The target is ribonuclease VapC from Planctomycetota.

Target sequence: MNRLVIDASVLVKLFIEEVGSRSAALTVRKADALFAPDLLWPETGNILWKYCRRGELEAHEADAVLDEMLRMPIEIVEGQRLIRAAVKIATATDRTAYDCLYVAAAIEVDATLVTADERLCHALEGSPFAERVRPIGKK

Starting nanobody, numbered sequentially along the chain: EVQLVESGGGLVQAGGSLGLSCSASGLTVRDYTMGWYRQAPGKQREFVARILYFGTTEYADTVKGRFTISRDNAKNTVYLQMNSLKPEDTAVYYCSSGVDGEVDYWGQGTLVTVSS

The two are predicted to dock like this:
């Protein structure tokens, strides 16, 4: 079973063409199940807002993209279930609680986090959490 | 070898409709950004429409509401339905494929002529 946690960086690449969009699409298409912490949505919203602020996306286009994203079969994991583990991981690895909510979700649902954030992946190398995270385009 | 082969071009009266097809080989259309561009005589090639990996579509302002891009993954084919055609839509229409915002391959083109 190919069980993935995705973050906002990956979700946005599925619906707005950026560097890495093909890799993200191929990775997600092969997944048997998709998960994310509830943090996914405010983070996605902020990215879309930045696109609009830069003039790269009109408001109605952002709304249409959100419609597509909300139809994705993503099982949301409640932050209350994750937050204690996320803080422990963050303290152990010196990564933000935001990043570590995604790692905690991967552990909670026995999945792998795929992310466009290579710095997070590198930061977790050598830790007990290294197997729970990989960059898009890797196996 | 990647090949994109357009068909369906021809002569049509203003206000009419025409459907274009692009048959692909050497790539799987589902896995690429597929699109249509057009080039009128003496003009630069311009973007018309594209369809992304999960079916999101984008259109040039000049064709919005009149043209529809679609994809049949089983037939490995991309379509452009053109309605309410105008003489300014007269051009050679090219199928395209690309990755991450870049066009990598072009078809040979099919001529669409819209008469007054």
């Amino acid at each position: 079973m190919n069980r993935l946690v995705i973050d906002a960086s990956v979700l946005v690449k599925l619906f707005i063409e950026e560097v890495g969009s093909r890799s993200a699409a191929l990775t997600v298409r092969k997944a048997d199940a998709l998960f994310a912490p509830d943090l996914l949505w405010p983070e996605t919203g902020n990215i879309l807002w930045k696109y609009c602020r830069r003039g790269e996306l009109e408001a109605h286009e952002a709304d249409a993209v959100l419609d597509e994203m909300l139809r994705m079969p993503i099982e949301i994991v409640e932050g209350q279930r994750l937050i204690r583990a996320a803080v422990k991981i963050a303290t152990a690895t010196d990564r933000t609680a935001y990043d570590c909510l995604y790692v905690a979700a991967a552990i909670e649902v026995d999945a792998t986090l795929v992310t466009a954030d290579e710095r997070l992946c590198h930061a977790l190398e050598g830790s007990p959490f290294a197997e729970r995270v990989r960059p898009i385009g890797k196996k | 070898e990647v090949q994109l082969v357009e068909s369906g071009g021809g002569l049509v009266q203003a206000g009419g409709s025409l459907g274009l097809s692009c048959s692909a080989s050497g790539l799987t259309v589902r896995d690429y950004t597929m699109g249509w561009y057009r080039q009128a005589p003496g003009k630069q090639r311009e973007f018309v429409a594209r369809i992304l990996y999960f079916g999101t579509t984008e259109y040039a302002d000049t064709v919005k509401g009149r043209f529809t891009i679609s994809r049949d993954n089983a037939k490995n084919t991309v379509y452009l339905q053109m309605n309410s055609l105008k003489p300014e839509d007269t051009a050679v229409y090219y199928c395209s494929s690309g990755v991450d915002g870049e066009v990598d391959y072009w078809g040979q083109g099919t001529l669409v002529t819209v008469s007054s």

All structures and binding effects here are model predictions, and experiments might show something different.

## Trial 1: Y32D

The Y32D variant is built from the starting nanobody, our initial working design, and is predicted to be a far weaker binder. In CDR1, Y32 lies against target R22 and hydrogen-bonds to it. Aspartate might seem a natural partner for arginine, but the model cannot place this variant confidently. The short acid may be a poor substitute for the ring's bulk.

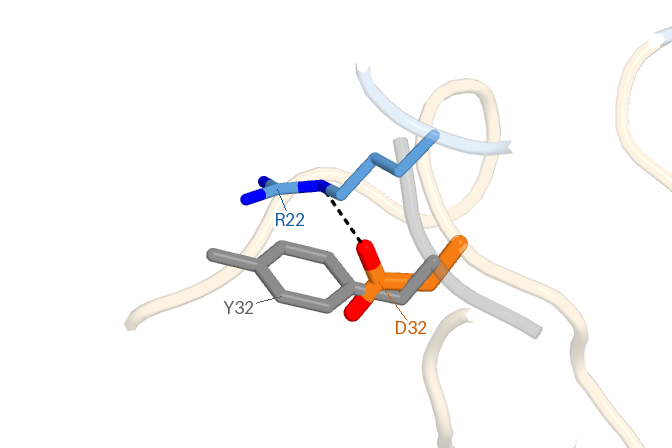
Y32D beside target R22, with the old side chain in gray, the new one in orange and the target's residues in blue. Throughout, dashed lines are the polar contacts of just the one model drawn; the text counts only contacts that most of the models share.

## Trial 2: R30E

The R30E variant should bind about as well as the working design. Binder R30, in CDR1, rests against target R29, bringing positive charges together. Glutamate turns this into a salt bridge while keeping the backbone hydrogen bond. The lack of gain suggests that charge matters little here, and R30 stays.

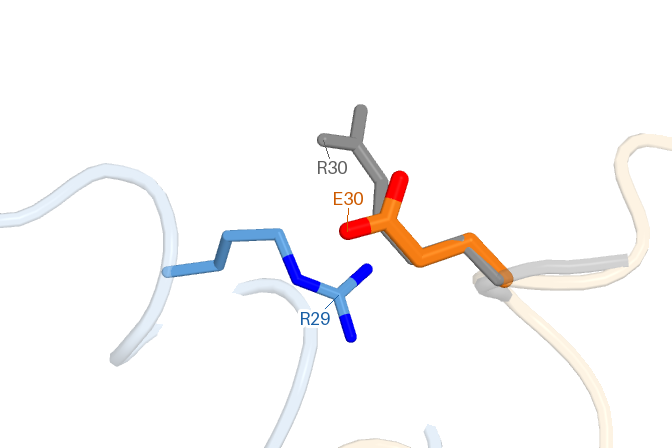
R30E with target R29.

## Trial 3: F54L

For F54L, the prediction is essentially no change in affinity. In CDR2, F54 covers a hydrophobic patch formed by target A25, V28 and M72, whereas leucine touches L14 instead. Binder Y32 also loses its hydrogen bond to target R22, and Y53 its backbone bond to target R29. The mutation is not kept.

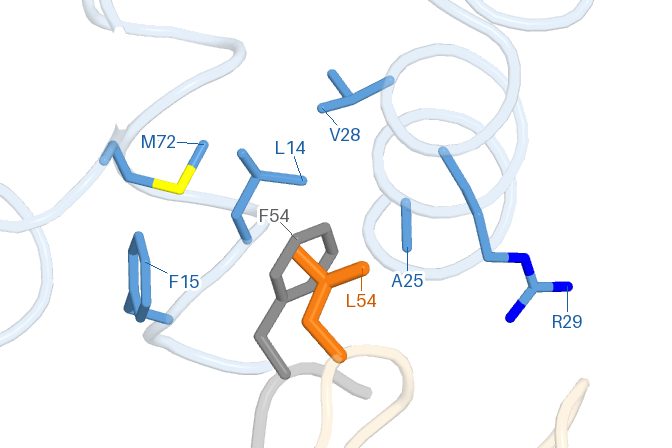
F54L among target L14, F15, A25, V28, R29 and M72.

## Trial 4: D100W

Made from the working design, D100W comes out as a much weaker binder in the model. D100, in CDR3, nestles against target E18, V19 and G20 and hydrogen-bonds to the backbone of G20, S21 and R22, where a loop becomes a helix. An aspartate suits the free backbone NH groups at a helix's start. Tryptophan probably cannot take over that role, and no reliable complex emerges.

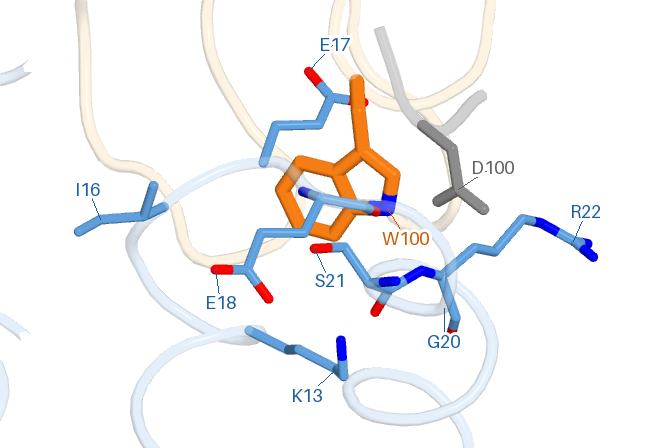
D100W laid onto the earlier design's pose, with target K13, I16, E17, E18, G20, S21 and R22.

## Trial 5: E58Q

The E58Q variant is expected to bind more tightly than the working design. Neither side chain at this CDR2 position makes a lasting contact with the target, so direct contacts do not explain the gain. Removing a negative charge could help near an acidic stretch of the target, though that is conjecture. E58Q joins the working design.

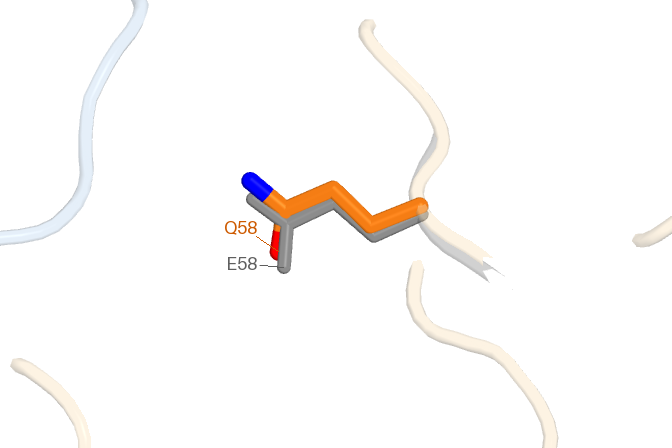
E58Q, with no target residue close enough to be drawn.

## Trial 6: R30I/G101W

R30I/G101W brings a large predicted loss in affinity. Before the change, binder R30 leans on target R29, and G101 in CDR3 just grazes target E17. Afterward, the binding mode is uncertain. Tryptophan could crowd the loop beside D100 or restrict a backbone shape that glycine allows, but neither mutation can be blamed individually.

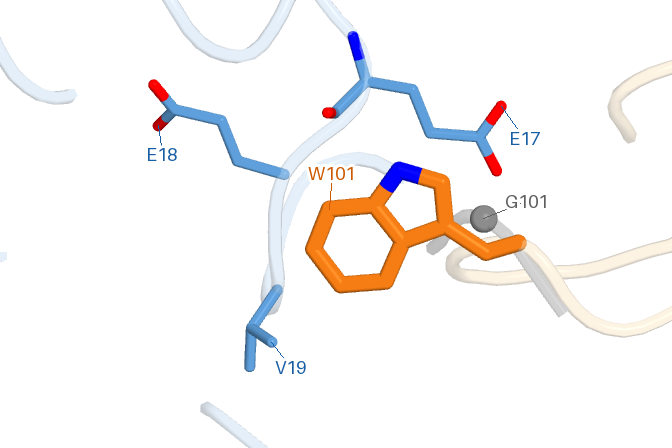
G101W with target E17, E18 and V19.

## Trial 7: T33S

Built from the working design, T33S is predicted to be neither stronger nor weaker. In CDR1, T33 both touches target E17 and hydrogen-bonds to it. Serine keeps the bond but gives up the packing, while binder Y53 gains contact with E17. Threonine's methyl group appears dispensable, but with nothing gained, T33 stays.

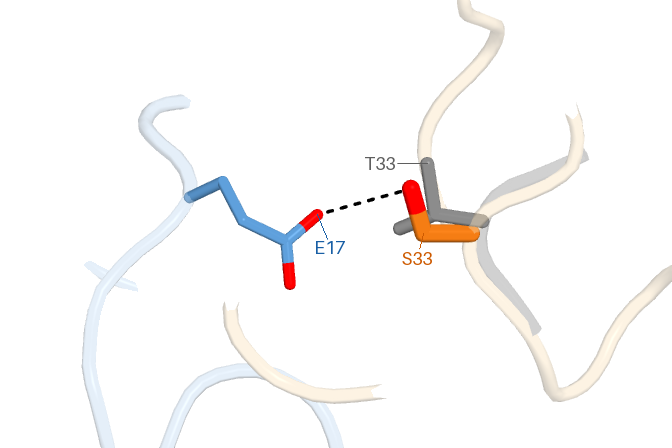
T33S with target E17.

## Trial 8: D100R

The D100R variant should bind far less tightly than the working design. Binder D100 sits near the like charge of target E17, so a reversal looks attractive. Yet arginine yields no trustworthy pose. It donates hydrogen bonds where the target's G20 to R22 backbone seems to need an acceptor, which probably outweighs any attraction to E17.

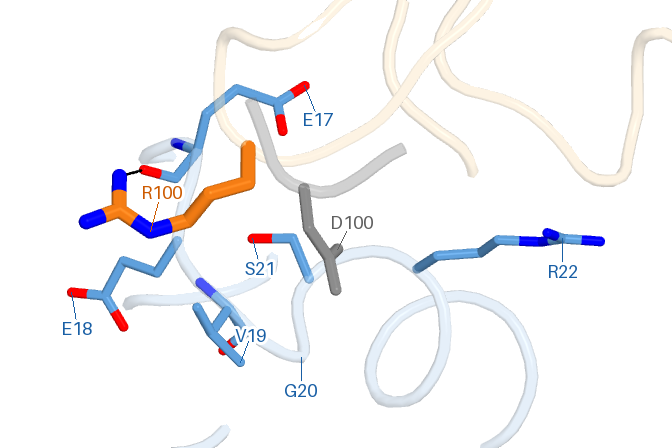
D100R with target E17, E18, V19, G20, S21 and R22.

## Trial 9: Y53I/D100H

For Y53I/D100H, the model gives a steep drop in affinity. Y53, in CDR2, lies across target S21, R22 and A25 and hydrogen-bonds to E17, while binder D100 grips the start of the same helix. Isoleucine has neither ring nor hydroxyl, and histidine lacks the carboxylate. The variant has no dependable placement, and each mutation's share of the loss is unknown.

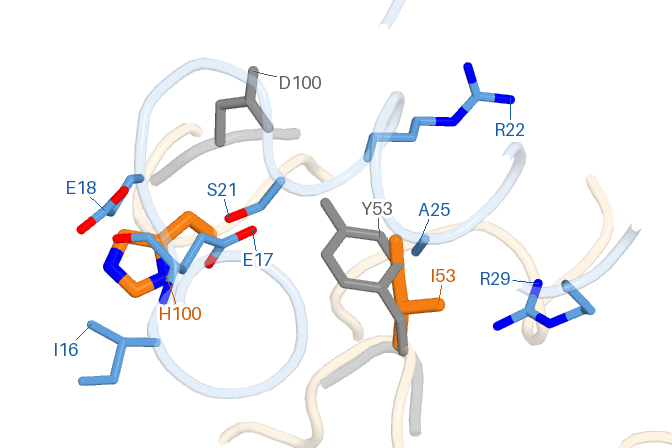
Y53I/D100H laid onto the earlier design's pose, with target I16, E17, E18, S21, R22, A25 and R29.

## Trial 10: Y32D

Y32D, now built on the design carrying E58Q, is again a far weaker predicted binder. The tyrosine that meets target R22 is removed, and the model finds no convincing arrangement. Besides losing bulk, the binder gains an acid next to its own D31, which might unsettle CDR1.

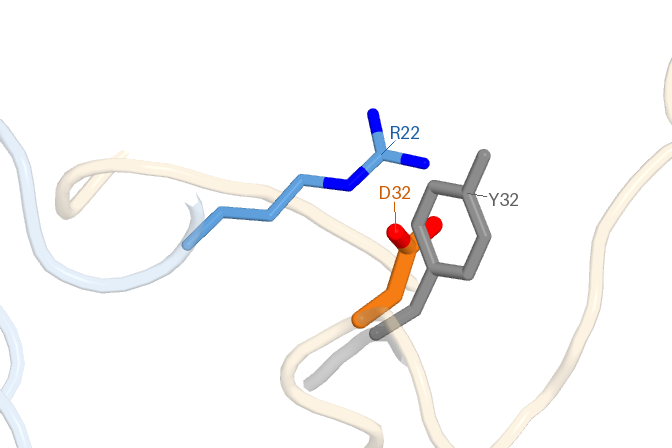
Y32D with target R22.

## Trial 11: D100Y

The D100Y variant is expected to bind much less tightly than the working design. Tyrosine can form hydrogen bonds, but its hydroxyl sits at the far end of a large neutral ring. It seems unable to reproduce aspartate's close fit to the backbone of target G20, S21 and R22, and the pose is unresolved.

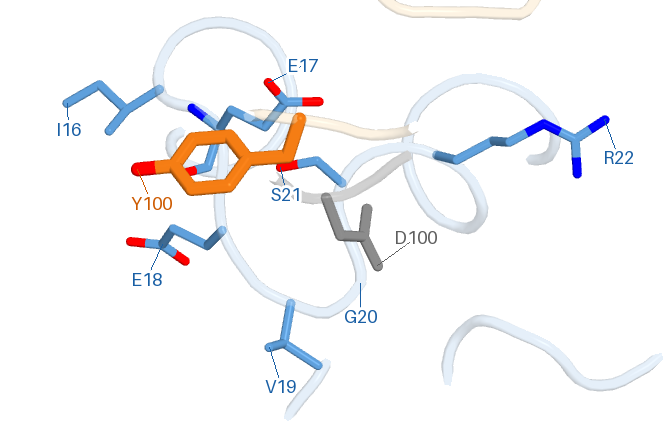
D100Y laid onto the earlier design's pose, with target I16, E17, E18, V19, G20, S21 and R22.

## Trial 12: D100S

With D100S, computed affinity falls sharply. Serine is small and polar, yet it too leaves the model unsure how the binder sits. Excess bulk therefore cannot explain every loss at this position. What all the replacements lack is the charged carboxylate facing the target's G20 to R22 backbone, so that is the likelier requirement. D100 stays.

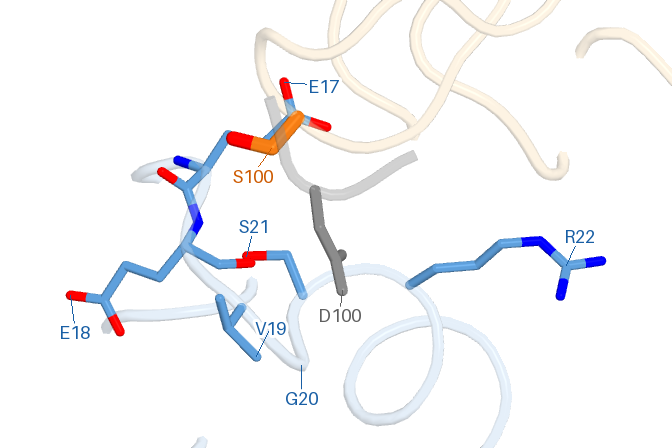
D100S with target E17, E18, V19, G20, S21 and R22.

## Trial 13: F54L

Made from the working design with E58Q, the F54L variant is predicted to be the stronger binder. Phenylalanine here touches target A25 and M72, while leucine meets L14, A25 and R29. Binder L52 and T56 gain contact with target F15, and Y53 with E17. In exchange, binder D31 leaves target L26, and Y32 lets go of R22.

The smaller side chain may let CDR2 settle closer to the target. The same mutation was neutral in trial 3, so its benefit seems to depend on Q58. F54L is carried forward.

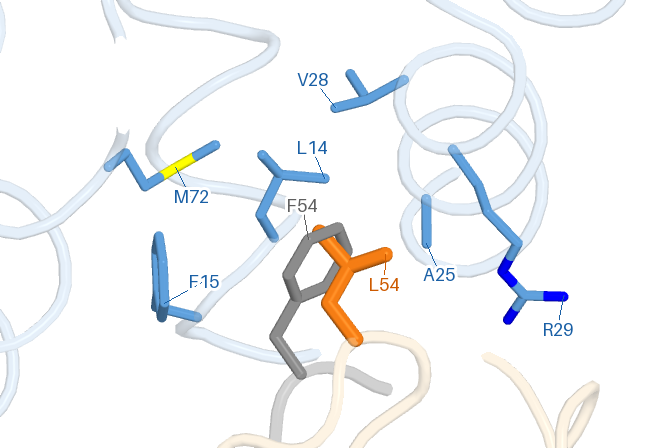
F54L among target L14, F15, A25, V28, R29 and M72.

## Trial 14: V29I/R30Y

The V29I/R30Y variant should bind more tightly than the working design. Binder position 29, in CDR1, has no persistent target contact as either valine or isoleucine. Y30 keeps the packing and backbone hydrogen bond to target R29 without the like charge. Its ring may suit the arginine, or I29 may steady the loop, but the effects cannot be separated. Both mutations are kept.

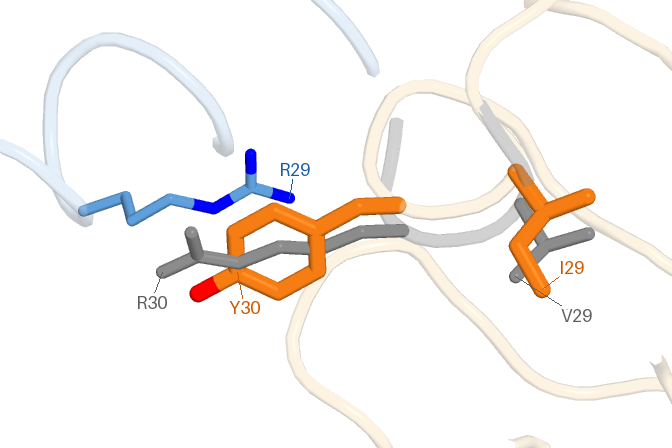
V29I/R30Y with target R29.

## Trial 15: Y30E/V103I

For Y30E/V103I, predicted affinity is about unchanged. Binder E30 retains tyrosine's contacts with target R29 and adds a salt bridge, while position 103 in CDR3 makes no stable contact before or after. As in trial 2, the salt bridge comes with no evident benefit, although V103I could mask an effect. Neither mutation is adopted.

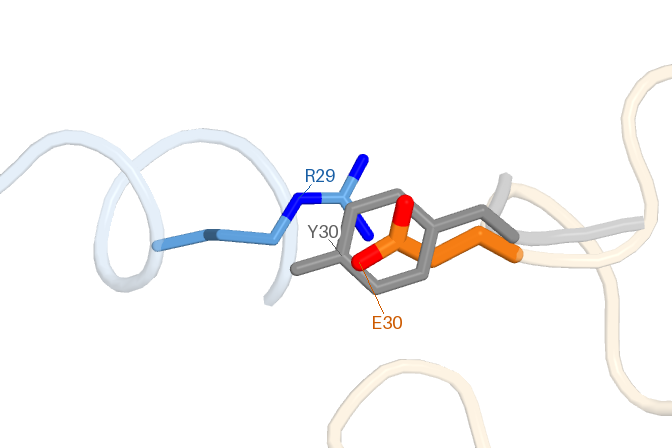
Y30E with target R29.

## Trial 16: T33A

Built from the working design, T33A is modelled as an equally strong binder. Alanine loses threonine's hydrogen bond to target E17 and only brushes that residue. Even the hydroxyl thus seems optional, perhaps because binder Y53 and the CDR3 backbone also engage E17. The working design keeps T33.

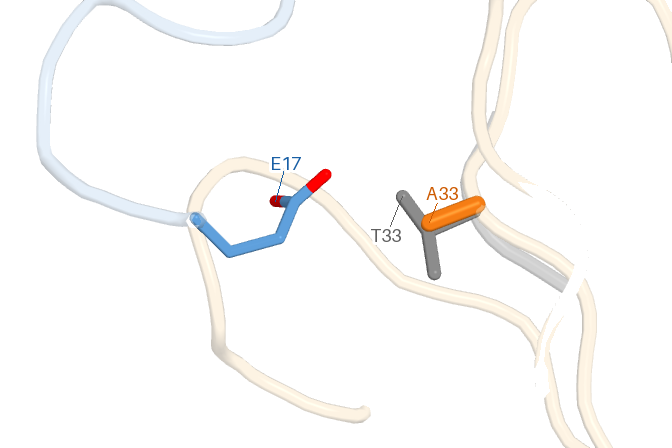
T33A with target E17.

## Trial 17: Y30T/L52Y

The Y30T/L52Y variant is expected to bind far less tightly than the working design. Binder Y30 lies along target R29, and L52 in CDR2 fits against target F15 and E17. With both replaced, the model cannot settle on a complex. Tyrosine may be too large at 52, or threonine may serve poorly at 30. Both are discarded.

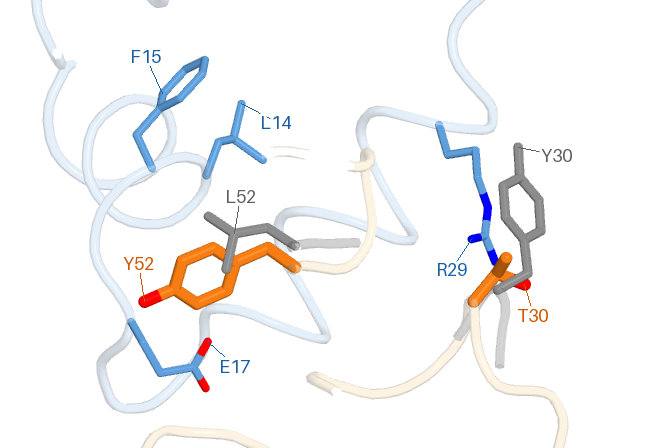
Y30T/L52Y with target L14, F15, E17 and R29.

## What this target wants

The best design carries V29I/R30Y/F54L/E58Q. It is predicted to bind far more strongly than the starting nanobody, with a confidently modelled interface.

Final sequence: EVQLVESGGGLVQAGGSLGLSCSASGLTIYDYTMGWYRQAPGKQREFVARILYLGTTQYADTVKGRFTISRDNAKNTVYLQMNSLKPEDTAVYYCSSGVDGEVDYWGQGTLVTVSS

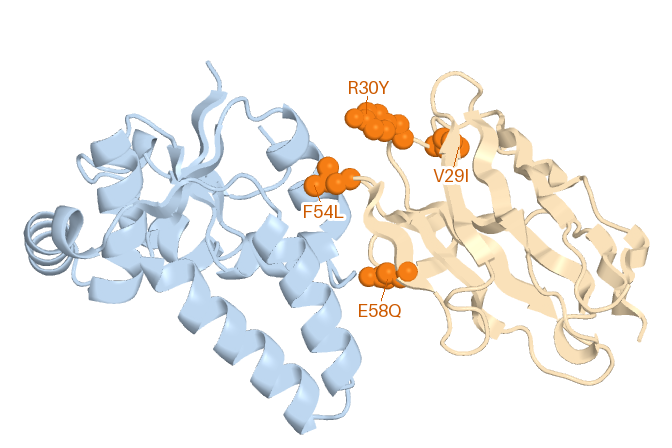
The whole final complex, with the target in pale blue, the binder in pale orange and the side chains that differ from the start as orange spheres.

Above all, the predictions favor aspartate at binder position 100, facing the backbone of target G20 to R22. Aromatic, basic and small polar replacements all fare badly.

In CDR2, they favor leucine at 54, against target L14, A25 and R29, together with neutral glutamine at 58. In the final model, Q58 hydrogen-bonds to the backbone of target F15, and binder L52 and T56 also touch F15. Binder Y53 spans target E17 and the neighboring helix.

In CDR1, the predictions favor I29 and Y30 as a pair, with D31 keeping its salt bridge to target R29. Position 33 accepts threonine, serine or alanine. Aspartate at 32 is best avoided, even though Y32 ends up without steady target contact.

Substitutions at binder L52, Y53 and G101 call for caution, though each was tested only alongside another mutation. Charge matching alone is a poor guide here: the predictions favor preserving the backbone hydrogen bonds and a close hydrophobic fit.